# A nanobody against a Mesorhizobium nucleotidyltransferase domain-containing protein

The binder covers a mixed surface of strands, helices and loops, where greasy patches lie between charged side chains. That surface belongs to a nucleotidyltransferase domain-containing protein from Mesorhizobium, possibly shown here as just one domain.

Target sequence: MFPPMHVPPAMRLRVPAEIKPLIDEIRVRLNPDSIWLFGSRARGDHRPDSDWDILVALPDDSEADLLDPLIGWSIQHDVGIPATILSTTSSALAASWDSRNTIAYDIARNGRRLDV

Starting nanobody: QVQLQESGGGLVMTGGSLRLSCAVSGRTFSIYIVAWFRQAPGKEREFVSGMLWGSGTAYSADSVKDRFTISRDKTKNTVYLQMNSLKPEDTAVYYCAADGRATLLNLDNEAGYAYWGQGTQVTVSS

All structures and binding changes here come from computation, not experiment. Residues are numbered sequentially along each chain, not by an antibody scheme.

The nanobody's CDR1 loop meets the target's P69 and W73, while CDR2 reaches target F38, D53 and D106. CDR3 runs along the target's stretch from N101 to I103. Every swap is in the binder, and each mutant is compared with the current lead, initially the starting nanobody.

## L104I

Binder L104, in CDR3, only grazes target I103. What happens when it becomes its isomer, isoleucine?

Predicted binding is about the same, and the starting design remains the current lead. Isoleucine makes the same faint contact, though binder L107 stops resting against target N101. A side chain so little engaged probably has little to gain from reshaping.

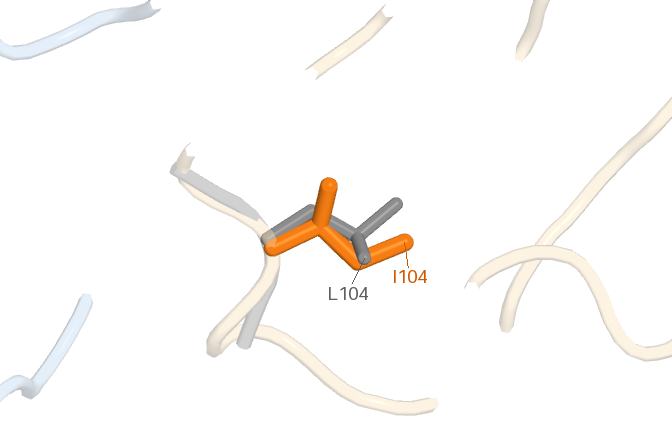
L104I, with no target residue near enough to draw; close-ups show the old side chain in gray, the new in orange and target residues in blue. Throughout, dashed lines are the polar contacts of just the one model drawn; the text follows the consensus of the predictions, so the two can differ.

## S55N, N106S and L107I

In CDR2, S55 hydrogen-bonds to target D53. In CDR3, N106 lies against target T102, and L107 touches target N101 and pairs backbones with it. What do three conservative swaps do together?

They are predicted to destabilize the complex severely and are dropped. The mutant cannot be placed reliably on the target, so its contacts explain nothing and no single swap can be blamed.

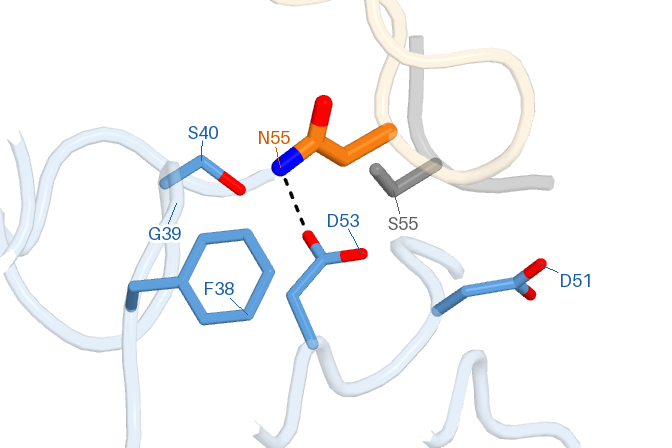
S55N near target F38, D51 and D53.

## T103D

Binder T103, in CDR3, touches target S87 and hydrogen-bonds to the backbone of target L67 and S87. How does aspartate compare?

The two come out level in the prediction, so threonine stays. Aspartate merely brushes both residues, which suggests that the original hydrogen bonds contribute little overall.

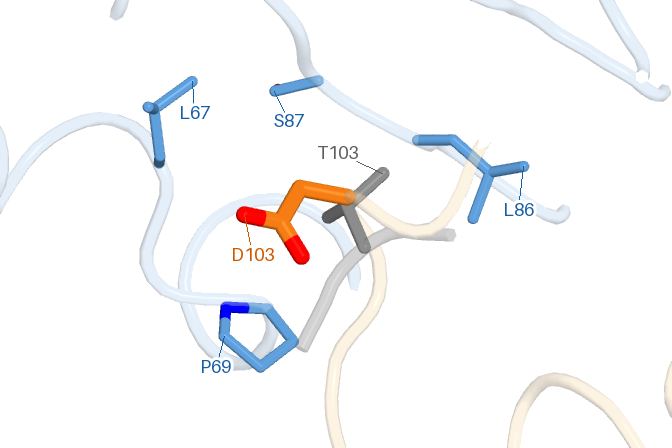
T103D among target L67, P69, L86 and S87.

## A102F

The small CDR3 residue A102 hardly reaches target P69. Does an aromatic ring change matters?

The swap is expected neither to help nor to hurt, and is not kept. Phenylalanine is just as loosely engaged with the proline, so the extra bulk apparently finds nothing to fill.

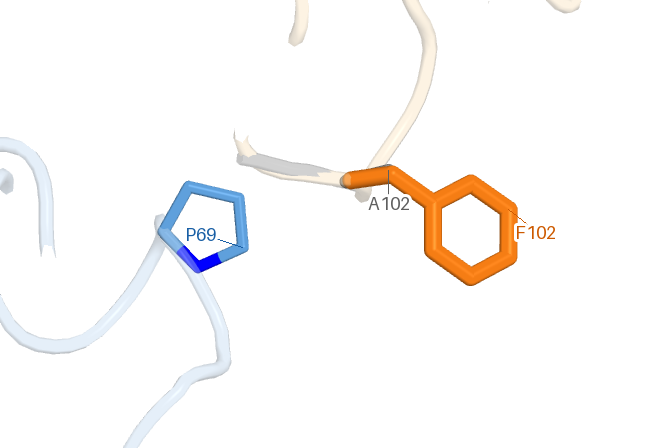
A102F beside target P69.

## L52K, G54N and L107N

In CDR2, L52 sits against target F38 and D53, and G54 skims target D51 and T84. Binder L107 lies along target N101. What follows when all three become more polar?

Predicted binding is far weaker, and the current lead stands. No trustworthy binding arrangement emerges. Removing two greasy leucines may be costly, but their effects cannot be separated from that of replacing the flexible glycine.

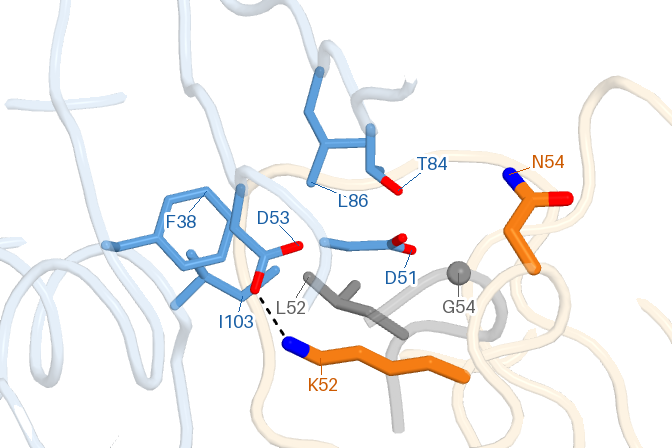
L52K and G54N near target F38, D51, D53, T84 and L86.

## Y32T, S55V and R101K

CDR1's Y32 rests on target P69 and hydrogen-bonds to its backbone. Binder S55 bonds to target D53, and CDR3's R101 forms a salt bridge with target D68. How does this trio of swaps fare?

It comes out far behind in the prediction and is discarded. The model finds no convincing fit. Valine lacks serine's hydroxyl and threonine lacks tyrosine's reach, though either explanation is conjecture.

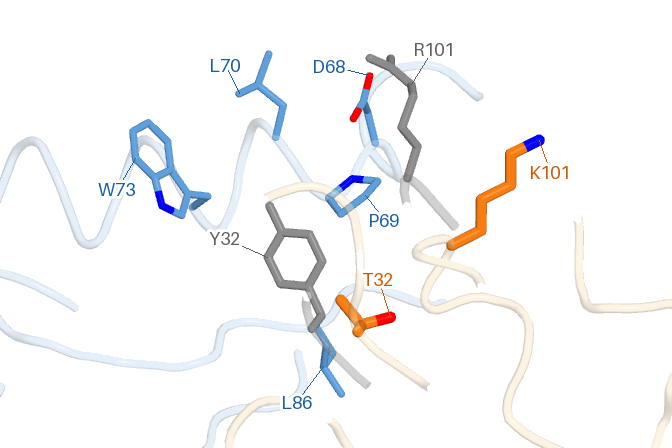
Y32T and R101K near target D68, P69, L70 and W73.

## F29L, Y32D and L104D

In CDR1, F29 leans on target W73 and Y32 on target P69, while CDR3's L104 is at the fringe of target I103. What comes of replacing both rings and adding two acids?

This mutant is predicted to strengthen binding and becomes the current lead, carrying all three swaps forward. L29 touches target L70 as well as W73, D32 meets target L86, and D104 has no lasting contact. Binder L105 gains target L93 and binder L107 gains target I103, while binder D108 loses its hydrogen bond to target N101. Better nonpolar contact across the site may be responsible, but no swap can be credited alone.

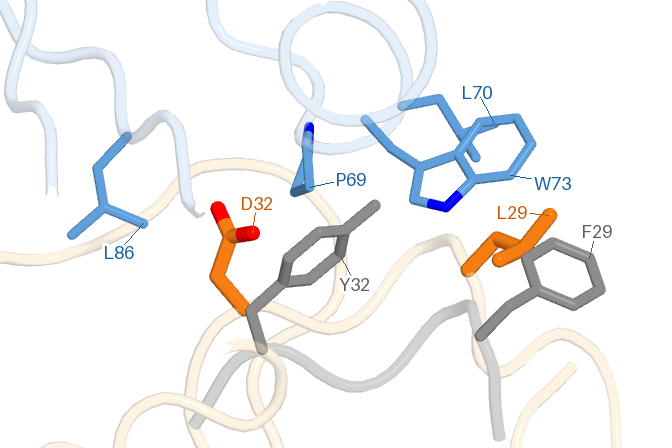
Y32D and F29L near target P69, L70, W73 and L86.

## L107T

Binder L107 now contacts target N101 and I103, keeping its backbone pairing with N101. What does a smaller, polar threonine do here?

It is expected to hurt greatly, so leucine stays. Threonine still touches target I103 and hydrogen-bonds to the backbone of N101, but the backbone-to-backbone bond and the snug contact with N101 are gone. Binder T103 also leaves target L86. Leucine probably helps seat CDR3 along this loop.

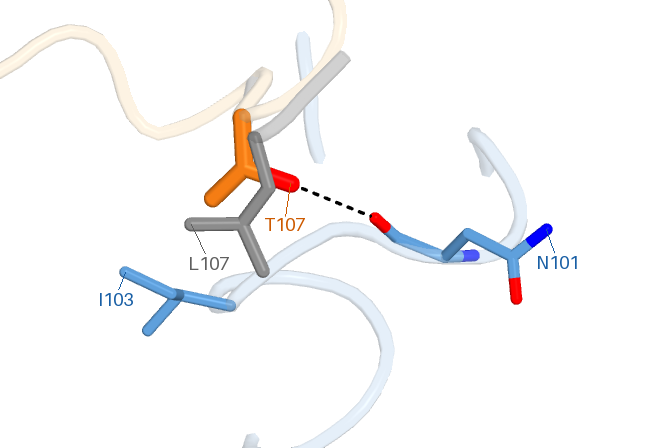
L107T beside target N101 and I103.

## Y59K

CDR2's Y59 lies against target I103 and D106 and hydrogen-bonds to the latter. What is the effect of putting lysine by this acid?

The swap is predicted to weaken binding sharply and is rejected. The mutant has no dependable modelled position. Lysine could in principle pair with the aspartate, but charge seems a poor substitute for a ring that covers nonpolar surface while holding a hydroxyl in place.

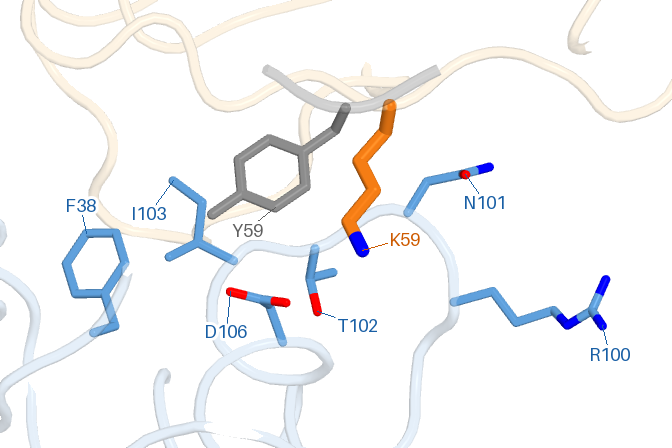
Y59K near target F38, I103 and D106.

## L105F

CDR3's L105 nestles among target L55, T88, L93 and I103, and pairs backbones with I103. How does a larger hydrophobic residue fare?

Predicted binding is weaker, and leucine is retained. Phenylalanine touches target L86 and I103 but gives up the other contacts and the backbone bond. Binder D108 regains its hydrogen bond to target N101, yet binder T103 and L107 lose touch with target L86 and I103, respectively. The rigid ring probably fits this hollow poorly and shifts the loop.

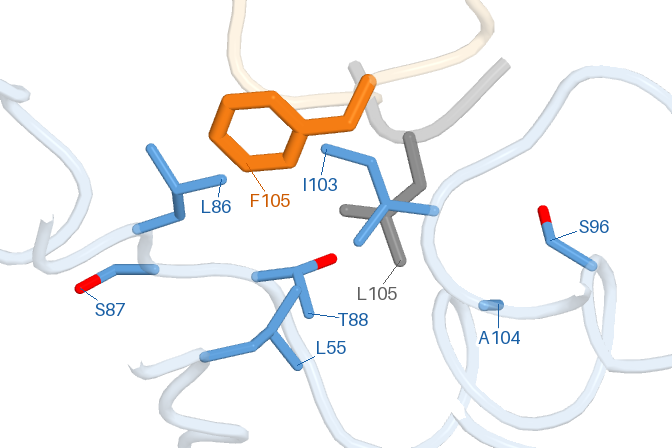
L105F among target L55, L86, T88 and I103.

## S55R, R101Y and T103S

In the current lead, S55 bonds to target D53, R101 only skirts target P69, and T103 touches target L86. What happens with two large replacements and one small one?

The mutant falls far behind in the prediction and is set aside. Its placement is too uncertain to interpret. Arginine may crowd the space that serine occupies, but the other swaps could equally be responsible.

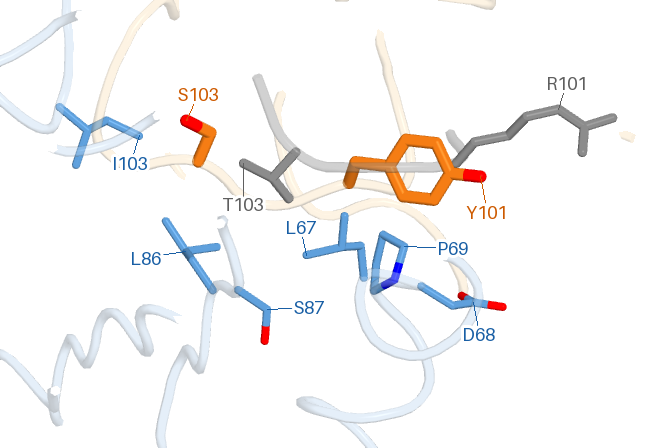
R101Y and T103S, laid onto the earlier design's pose, near target D68, P69, L86 and S87.

## D32F

Binder D32 rests against target L86, a greasy neighbor for an acid. What changes with phenylalanine?

The swap is predicted to stabilize the complex, and this mutant takes over as the current lead. F32 lies against target P69 and W73. Binder R101 recovers its salt bridge to target D68 and touches target L70, while binder L107 gains target T102 and binder L105 loses target L93. The ring likely suits the proline and tryptophan better than a charge does, and removing the acid may free R101 to pair with the target.

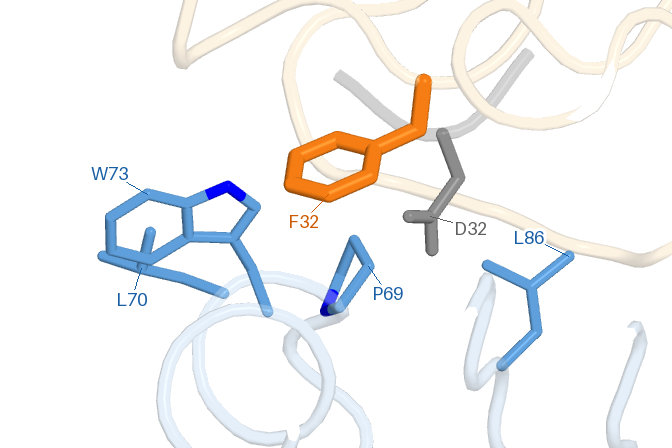
D32F near target P69, L70, W73 and L86.

## F32L, L52N and R101N

Binder F32 covers target P69 and W73, and L52 covers target F38 and L86. Binder R101 bridges to target D68 and lies along P69 and L70. What results from swapping all three?

Predicted binding is much weaker, so none is adopted. No credible complex is modelled. The mutant gives up a ring, a greasy side chain and a positive charge at once, leaving their separate roles unresolved.

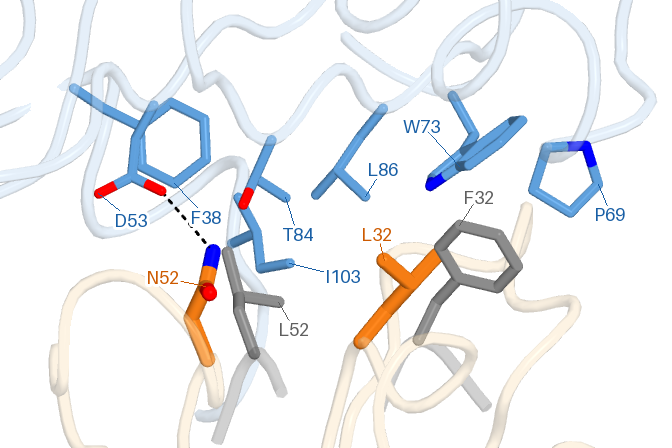
L52N and F32L near target F38, P69, W73 and L86.

## G54T, Y59H and N106S

Binder G54 just reaches target D51 and T84, and Y59 engages target I103 and D106. Binder N106 touches target T102 and now hydrogen-bonds to target S96. How do these swaps combine?

They are expected to hurt badly, and the current lead is unchanged. The model cannot settle on a fit. Histidine's shorter reach would be consistent with a need for tyrosine, though this mutant does not isolate it.

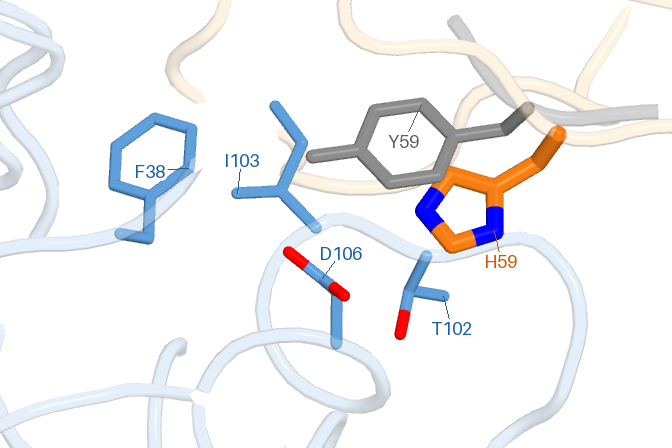
Y59H near target F38, T102, I103 and D106.

## R101S, L107W and D108S

Binder R101 pairs with target D68, and L107 touches target T102 while pairing backbones with N101. Binder D108, also in CDR3, again hydrogen-bonds to target N101. What do two serines and a tryptophan bring?

Together they are predicted to destabilize the complex greatly and are not kept. Tryptophan preserves the backbone bond and spreads over target N101, T102 and I103, but both serines are nearly out of contact. Binder S55, Y59 and N106 also lose interactions with target T84, I103 and S96, respectively. Broader contact at one position apparently cannot offset these losses.

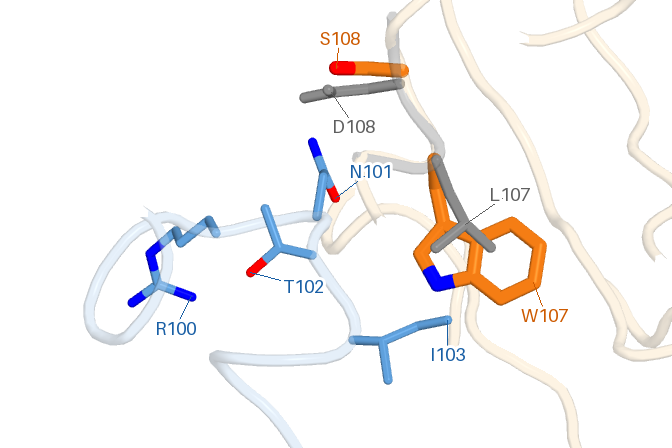
L107W and D108S beside target R100, N101, T102 and I103.

## D108F

Binder D108 both touches target N101 and hydrogen-bonds to it. What does phenylalanine do in its place?

Predicted binding drops steeply, so aspartate stays. The ring still touches N101 but cannot form the side-chain hydrogen bond. Binder F47, N106 and L107 lose interactions with target N101, S96 and T102, respectively. Since an earlier lead came out ahead without D108's bond, the wider disturbance may matter more than that bond alone.

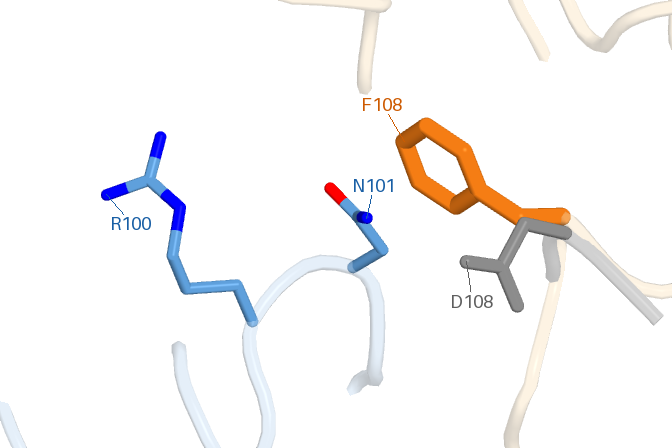
D108F beside target R100 and N101.

## What this target wants from a binder

The best design overall is the D32F mutant, which differs from the start by F29L, Y32F and L104D. It comes out far ahead of the start in the prediction, with a confidently modelled interface.

Final nanobody: QVQLQESGGGLVMTGGSLRLSCAVSGRTLSIFIVAWFRQAPGKEREFVSGMLWGSGTAYSADSVKDRFTISRDKTKNTVYLQMNSLKPEDTAVYYCAADGRATDLNLDNEAGYAYWGQGTQVTVSS

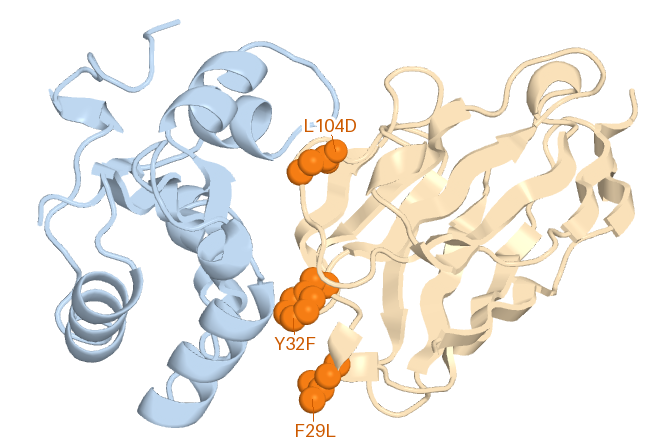
The whole final complex, with the target in pale blue, the binder in pale orange and side chains that differ from the start as orange spheres.

The predictions favor nonpolar cover for target P69 and W73, with phenylalanine preferred to aspartate at binder position 32. They favor tyrosine at binder 59, against target I103 and D106. In CDR3 they favor leucines at 105 and 107, whose backbones pair with target I103 and N101, and aspartate at 108, beside target N101. Lysine at 59, phenylalanine at 105 or 108, and threonine at 107 are each expected to hurt.

Other contacts look worth preserving, although no single swap tests them. Binder L29 touches target W73, L52 covers target F38 and L86, S55 and T57 bond to target D53, and N106 bonds to target S96. Binder R101 pairs with target D68, while framework residues F47 and D62 meet target N101 and R100.

Binder positions 102 to 104 appear more forgiving. Elsewhere, the predictions favor leaving the fit of CDR2 and CDR3 intact and avoiding several simultaneous swaps at well-engaged positions.